Substitutions in an antibody against a tetratricopeptide repeat protein

The target is a tetratricopeptide repeat domain protein from Bacteroidota: MRELQQRVEAFPEDPFWPHALGLELMSQERWEEAEAAFREALRRDPRHHPTHYQLGILYEKLGREAEAIAILREGMHLAEDARDLALLRDFRSKLVLYLGLDES

The starting antibody Fv, numbered sequentially along each chain, is: VH: EVQLVQSGPEVKKPGASIKVSCRASGYIFLLYSLTWVRQAPGQGLEWMGWIHPLMGKTNSAQKFQGRVTMTTDTSTSTAYMEVRSLRSDDTAVYYCARLDLPEDPDDGQDYWGQGTLVTVSS VL: DIVMTQSPLSLPVTLGQPASISCRSSRGLVNDNGNTFLNWFQQRPGQSPRRLIHNAAYRDSGVPDRFSGSGSRTDFTLKISRVEAEDVGVYYCMQDLSGFSTFGQGTKVEIK

Predicted structure:
């Protein structure tokens, strides 16, 4: 934990380190601190779509449905723009299940 | 099968508006953006913009900003594109398309509507 | 405002012979992940367009292997190894970098 916090400080423009800190805090079920770390990652790079995905999972775990849907929607668009097609599929699958979507 | 079926041809006077529809079927409408492209008679393809139904987010070419509105109706799986203040140089065939990039590079596929001829004449 | 410039604009070809179409962009089309935001489309007479190539070099499903794409950063080429009668039409390159797209002017391919 302390080592991740040191790297967050040492690389202040890189979203990777606050994202990694958020993942560690998630694994410890420290939800509010995890959200704060992920939010710092997005402050550094608002288009960091892997962080959008993890916030979606966090909000789902906490039952914050409207926030989960909103962050997953934006993340899906950003994954597509980045051509991160594997994560784009994961965004789509989450939204299908969460919203109960069917083919037209 | 994925299908995009567009509204029929129209004749309009200068200054009027046109709203072209594109009805989608065979896929989950909310998960994929739809692109609008036009082609004036004898001319090349011109990209107009796209809309993503789930987010309602749009991007459009600068020349159309302020005159073009793209919307969707998710209950009918239909996209709409409206051009206001029509001029004679807006005479074109208007296409909707789904231009996916596949996770597997070998599985690329696009889908196009049949096109809608809009004629703007006095 | 990415400008796509095709060459030639008209390409008369003999059946069974190769054909080559160039496309140049005013900016680089490769992102940090190595994706190339360049596509090729075919429009046969009286038909809707059809994508042939995505990501500069990958054939879409069902596209014959006589079509190939190549190129780097700003300079791209579509090749038809042996032109067939069904290849008559107009070919367009298109960039889709950053959520905005631009078509080239088109290259009309005709059989001589």
């Amino acid at each position: 934990m302390r080592e991740l916090q040191q790297r967050v400080e040492a690389f202040p423009e890189d979203p990777f380190w606050p994202h990694a800190l958020g993942l560690e805090l998630m694994s410890q079920e420290r939800w509010e601190e995890a959200e704060a770390a992920f939010r710092e990652a997005l402050r550094r790079d608002p288009r960091h779509h892997p962080t959008h995905y993890q916030l979606g999972i966090l909000y789902e775990k906490l039952g914050r449905e409207a926030e989960a849907i909103a962050i997953l929607r934006e993340g899906m668009h950003l994954a597509e723009d980045a051509r991160d097609l594997a994560l784009l599929r994961d965004f789509r699958s989450k939204l299908v299940l969460y919203l109960g979507l069917d083919e037209s | 099968e994925v299908q995009l079926v567009q509204s029929g041809p129209e004749v309009k006077k200068p200054g009027a508006s046109i709203k072209v529809s594109c009805r989608a079927s065979g896929y989950i409408f909310l998960l994929y953006s739809l692109t609008w492209v036009r082609q004036a008679p004898g001319q090349g393809l011109e990209w107009m913009g796209w809309i993503h139904p789930l987010m309602g987010k749009t991007n459009s070419a600068q020349k159309f900003q302020g005159r073009v509105t793209m919307t969707t109706d998710t209950s009918t799986s239909t996209a709409y594109m409206e051009v206001r203040s029509l001029r004679s140089d807006d005479t074109a065939v208007y296409y909707c398309a789904r231009l996916d990039l596949p996770e597997d590079p070998d599985d690329g596929q696009d889908y196009w509507g049949q096109g809608t001829l809009v004629t703007v004449s006095s | 405002d990415i400008v796509m410039t095709q060459s030639p604009l008209s390409l008369p070809v003999t059946l069974g012979q190769p054909a080559s179409i160039s496309c140049r962009s005013s900016r680089g089309l490769v992102n940090d992940n190595g994706n190339t935001f360049l596509n090729w489309f075919q429009q046969r007479p009286g038909q809707s367009p059809r994508r042939l190539i995505h990501n500069a070099a990958y054939r879409d499903s069902g596209v014959p292997d006589r079509f190939s794409g190549s190129g780097s950063r700003t300079d791209f080429t579509l090749k038809i190894s042996r032109v067939e009668a069904e290849d008559v039409g107009v070919y367009y390159c298109m960039q889709d970098l950053s959520g905005f797209s631009t078509f080239g002017q088109g290259t009309k391919v005709e059989i001589k």

Every structure and every change in binding described here comes from prediction, not from measurement.

What happens if we make heavy L30R in CDR-H1 and light F37N in CDR-L1? Predicted affinity is lower, so the starting design remains the reference, the best design so far. Heavy Leu30 normally rests against target Leu101, and light Phe37 against target Arg83. The variant cannot be placed reliably on the target, so its contacts are unknown, but trading two hydrophobic side chains for polar ones plausibly costs packing.

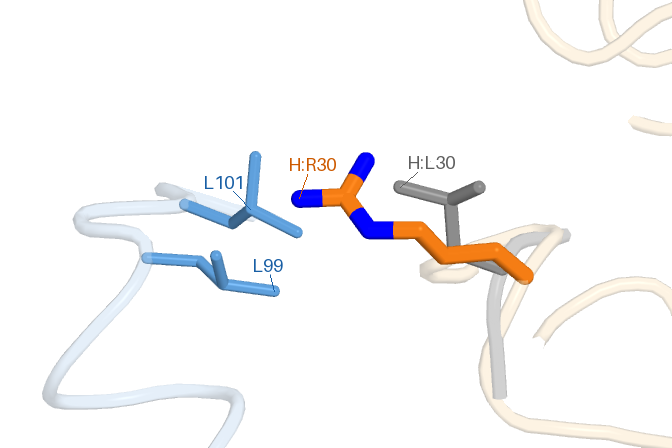
Heavy L30R is shown near target Leu99 and Leu101, with the old side chain gray, the new one orange and target residues blue. In every panel, a dashed line is a polar contact in that particular model; only those that persist from model to model count as bonds in the text.

What about heavy Y27L/Y32D, both in CDR-H1? The pair is predicted to be harmless but no improvement, and the reference stays. Heavy Leu27 keeps the backbone hydrogen bond to target Ser104 and adds another, so that contact needs no ring. Heavy Asp32 forms a salt bridge with target Arg92 where tyrosine packed against it, while heavy Leu31 loses its backbone hydrogen bond to that arginine. The gains and losses may cancel.

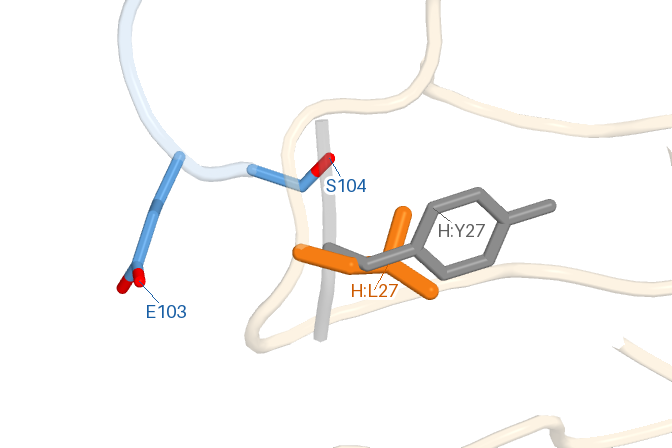
Heavy Y27L is shown with target Glu103 and Ser104.

How does heavy L30R/L31N fare alongside light F37L? This step is predicted to be harmful. In the reference, both heavy leucines touch target Leu101, heavy Leu31 also lies against target Arg92, and light Phe37 meets target Arg83. No dependable model of the new complex emerges. Polar side chains would be poor partners for target Leu101, although none of the three substitutions can be blamed alone.

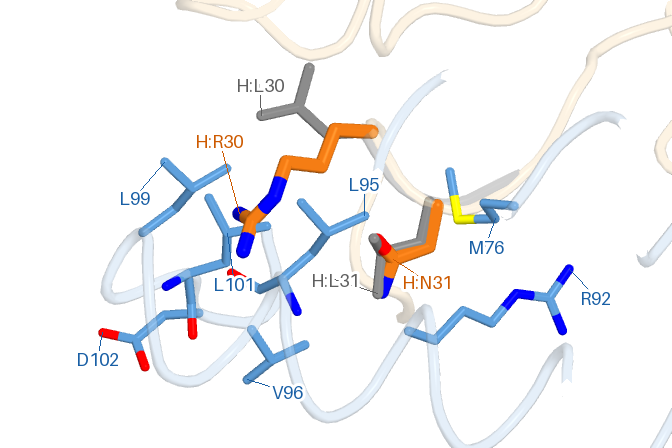
Heavy L30R/L31N is laid onto the reference pose, among target residues including Met76, Arg92 and Leu101.

What do heavy Y27H/L30I and, in CDR-L3, light D96E do together? They lower predicted affinity and leave the binding geometry uncertain. Heavy Tyr27 bonds to target Ser104 through its backbone, which histidine could also do. Isoleucine, however, branches closer to the backbone than leucine and may fit target Leu101 differently, while glutamate lengthens the side chain that forms a salt bridge with target Arg83. Preserving chemical class may not be enough when shape and reach change.

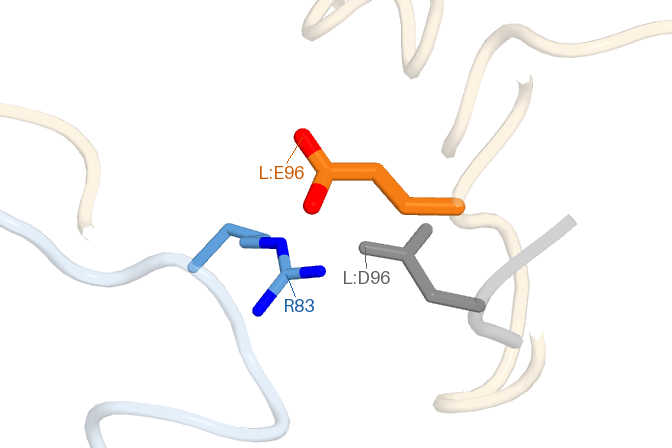
Light D96E is shown beside target Arg83.

Suppose we pair heavy Y27S with light N31L in CDR-L1: what follows? Predicted affinity is lower, and the variant has no trustworthy placement. The old contacts explain little, since heavy Tyr27 holds target Ser104 through its backbone and light Asn31 only grazes target Ala82. Either side chain might help shape its own loop, but that is conjecture.

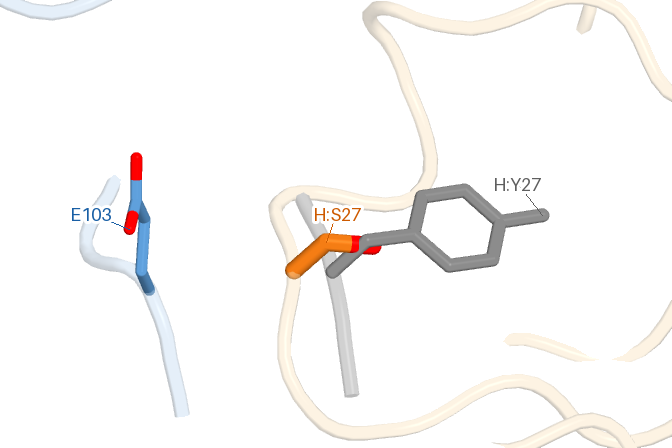
Heavy Y27S is shown near target Glu103.

What comes of heavy Y32W/H52Y/E103Y, one substitution in each heavy CDR? The combination is predicted to be harmful. Heavy Glu103, in CDR-H3, forms a salt bridge with target Arg89 and lies against target Leu85 and Ala86, and tyrosine cannot supply its charge. Larger rings also replace heavy Tyr32, against target Arg92, and heavy His52, which brushes target Met76 and Glu80. With the new arrangement unresolved, lost charge pairing and crowding are both possible causes.

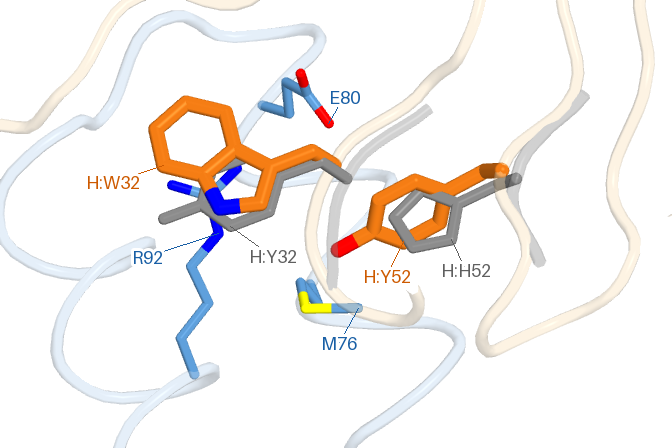
Heavy Y32W/H52Y is laid onto the reference pose, with target Met76, Glu80 and Arg92.

Where does heavy F29S/L30I with light D96W take us? It leads to lower predicted affinity, without a reliable bound structure. Tryptophan puts a large neutral ring where light Asp96 paired with target Arg83. Heavy Leu30, the partner of target Leu101, changes shape again. Heavy Phe29 hardly reaches target Ser104, so any cost of replacing it may arise within CDR-H1 itself.

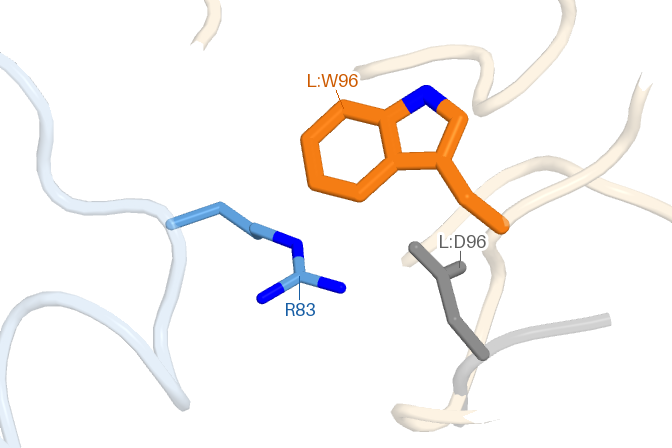
Light D96W is shown with target Arg83.

What should we expect from heavy M55S in CDR-H2 with light F37L? Predicted affinity is about the same, and neither substitution is kept. Heavy Ser55 touches target Arg73 and His77 as methionine did and adds a hydrogen bond to His77, but the framework residue heavy Ser77 loses its bond to target Ser104. Light Leu37 still sits against target Arg83, suggesting that an aromatic ring is dispensable there and that the earlier loss involving F37L owed more to heavy L30R/L31N.

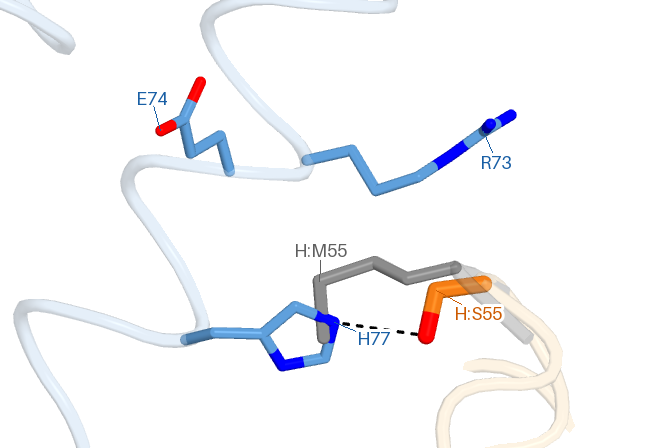
Heavy M55S is shown with target Arg73, Glu74 and His77.

How does the design respond to light N33Y/D96P? The pair is predicted to be harmful. Light Asn33 in CDR-L1 had a hydrogen bond to the backbone of target Ala82, and light Asp96 had its salt bridge with target Arg83. Proline removes that charge and constrains the loop. The new contacts cannot be assigned, but glutamate, tryptophan and proline at light position 96 have all accompanied losses, hinting that both the charge and the length of aspartate matter.

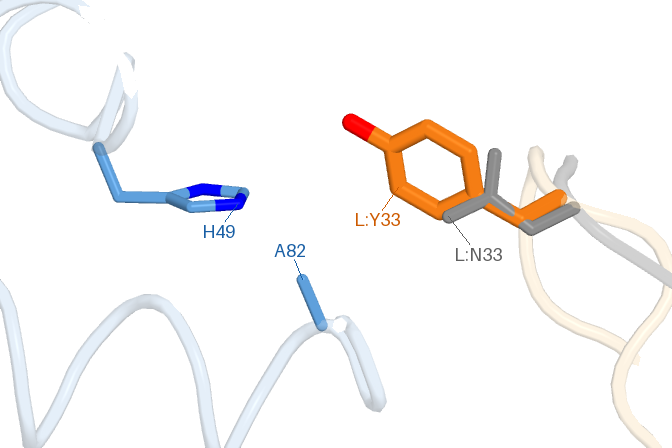
Light N33Y is laid onto the reference pose, near target His49 and Ala82.

And what of heavy I28M/E103D? Predicted affinity is lower, and the model settles on no clear complex. Heavy Ile28 in CDR-H1 nestles against target Leu101, Asp102 and Glu103, a loop stretch that flexible methionine may fit less well. At heavy position 103, aspartate keeps the negative charge but is one carbon shorter and may struggle to reach target Arg89. Either could account for the result.

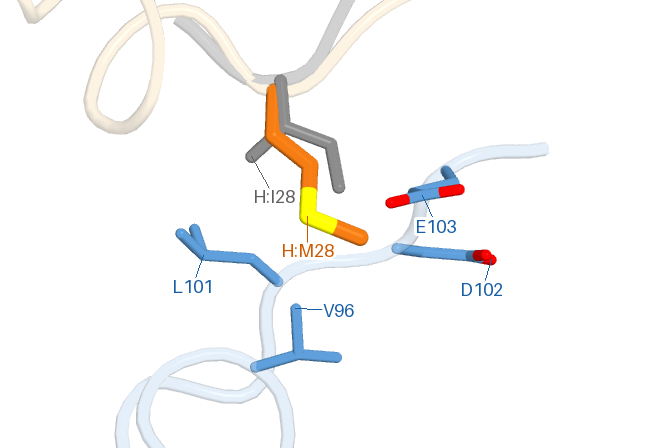
Heavy I28M is shown with target Val96, Leu101, Asp102 and Glu103.

What happens with light N33Q/L97V, in CDR-L1 and CDR-L3? Predicted affinity is higher, and this variant becomes the reference. The contacts do not explain why. Light Gln33 gives up the hydrogen bond that asparagine made to the backbone of target Ala82 and finds no lasting replacement, while light position 97 makes no persistent contact with the target as either leucine or valine.

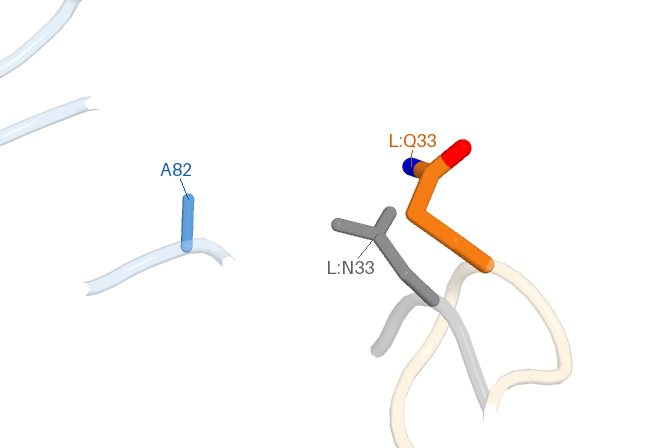
Light N33Q is shown near target Ala82.

What does heavy Y32F/H52R with light N35D do to this reference? The step is predicted to be helpful, and all three substitutions carry forward. Heavy His52 in CDR-H2 simply leaned on target His77 in the preceding design. Arginine there makes hydrogen bonds to the side chain and backbone of His77, lies against His77 and Glu80, and forms salt bridges with target Glu80 and Asp81. Heavy Ser33 also gains a hydrogen bond to target Glu80.

Meanwhile, heavy Phe32 keeps the packing against target Arg92, and light position 35 in CDR-L1 only skims target Arg83 before and after. A long, positive side chain meeting two neighboring acids is the likeliest explanation, though this step does not isolate it.

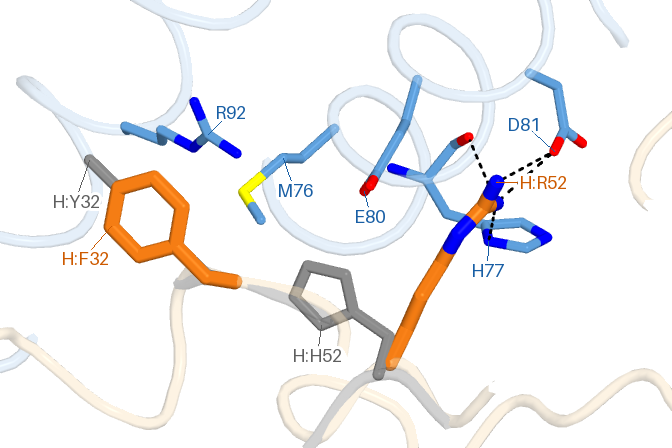
Heavy Y32F/H52R is shown with target Met76, His77, Glu80, Asp81 and Arg92.

How does heavy I28V/W50Y/R52F compare? Predicted affinity is far lower, with no credible binding arrangement. Phenylalanine can reproduce neither the salt bridges of heavy Arg52 with target Glu80 and Asp81 nor its side-chain hydrogen bonds to target His77, which fits our reading of the previous step. Still, valine also trims heavy Ile28 where it meets target Leu101 through Glu103, and heavy Trp50, despite lacking a stable target contact, could support the surrounding loops.

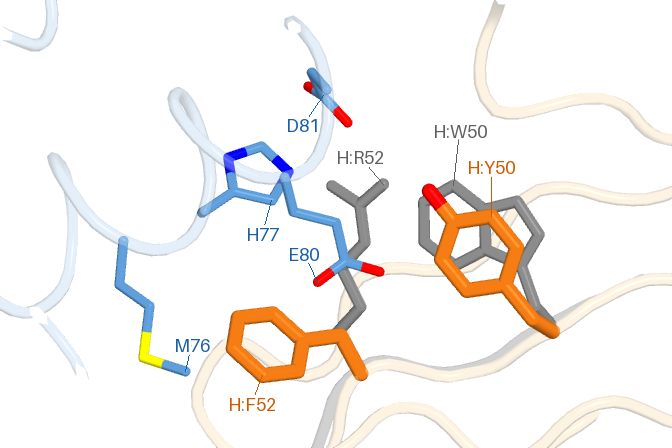
Heavy W50Y/R52F is shown with target Met76, His77, Glu80 and Asp81.

What if we make heavy F32R/S33I/E103R? This is predicted to be very harmful, and the reference stands. The variant's contacts cannot be read with confidence, but the old ones suggest charge repulsion: one new arginine replaces the ring against target Arg92, and the other replaces the acid paired with target Arg89. Isoleucine also lacks the hydroxyl with which heavy Ser33 bonds to target Glu80.

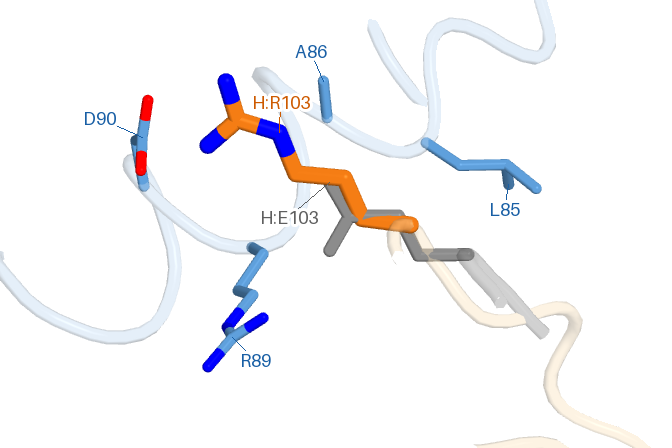
Heavy E103R is shown with target Leu85, Ala86, Arg89 and Asp90.

What is the effect of heavy F29W/L54F/L101F, which enlarges a side chain in each heavy CDR? Predicted affinity is essentially unchanged, so the substitutions are left behind. Heavy Phe54 retains the contacts with target Arg73 and Met76 and reaches Leu95 and Leu99. Heavy Phe101 adds target Glu80 and Leu85 to its contact with Arg83, and heavy Leu31 picks up target Leu95.

Against that, heavy Leu30 loses target Leu101, heavy Glu103 loses target Leu85, and heavy Trp29 lacks even the faint earlier contact with target Ser104. The extra bulk seems to redistribute packing without improving the overall fit.

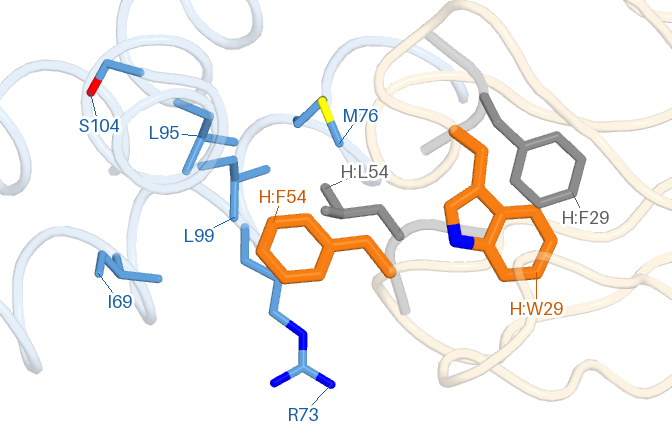
Heavy F29W/L54F is shown with target residues including Arg73, Met76, Leu95, Leu99 and Ser104.

What do we get from light F37L/G99D? Predicted affinity is higher, and both substitutions enter the reference. The contacts offer no clear reason. Light Leu37 only grazes target Arg83, where phenylalanine packed against it, and light Asp99 in CDR-L3 has no consistent target contact. Heavy Leu101 also loses its contact with target Arg83, and heavy Arg52 now sits close to that like charge. An added acid might ease this concentration of positive charge, and F37L brought no gain in its earlier combinations, but G99D is never tested alone.

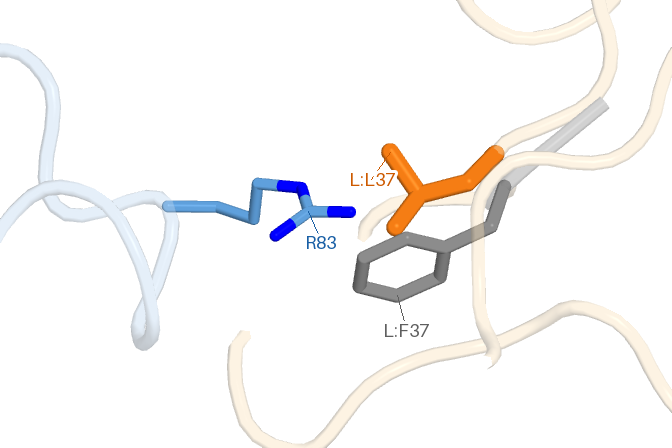
Light F37L is shown beside target Arg83.

This reference is the best design overall, carrying heavy Y32F/H52R and light N33Q/N35D/F37L/L97V/G99D. Its predicted affinity is far higher than that of the starting design, and its interface is modelled with confidence. Its sequence is: VH: EVQLVQSGPEVKKPGASIKVSCRASGYIFLLFSLTWVRQAPGQGLEWMGWIRPLMGKTNSAQKFQGRVTMTTDTSTSTAYMEVRSLRSDDTAVYYCARLDLPEDPDDGQDYWGQGTLVTVSS VL: DIVMTQSPLSLPVTLGQPASISCRSSRGLVNDQGDTLLNWFQQRPGQSPRRLIHNAAYRDSGVPDRFSGSGSRTDFTLKISRVEAEDVGVYYCMQDVSDFSTFGQGTKVEIK

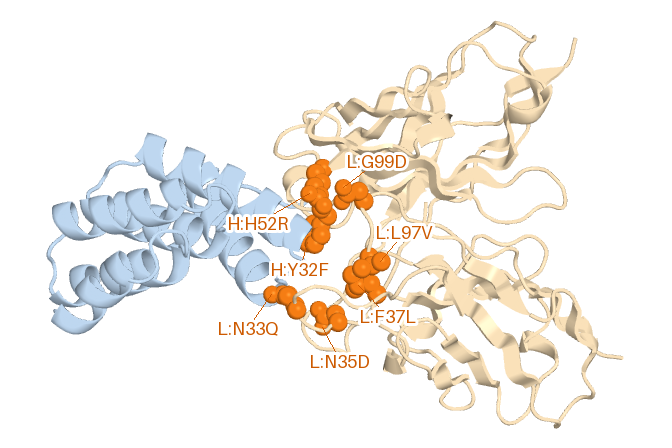
The whole final complex is shown with the target pale blue, the binder pale orange and the side chains that differ from the start as orange spheres.

So what does this target want from a binder? The predictions favor complementary charges with the proper reach: heavy Arg52 for target Glu80 and Asp81, heavy Glu103 for target Arg89, and light Asp96 for target Arg83, with the hydroxyl of heavy Ser33 also bonding to target Glu80. They favor hydrophobic heavy Ile28, Leu30 and Leu31 around target Leu101, heavy Phe32 against target Arg92, and a hydrophobic heavy residue 54 against target Arg73 and Met76. They also favor keeping the light-chain substitutions, although direct contacts do not account for their value.

The predictions leave room for leucine at heavy 27, aspartate at heavy 32 and serine at heavy 55. They argue against polar replacements for heavy Leu30 and Leu31, positive charges at heavy 32 and 103, and removing or resizing the side chains that form the three charge pairings. Because every step combines substitutions, each preference for a single position remains an inference.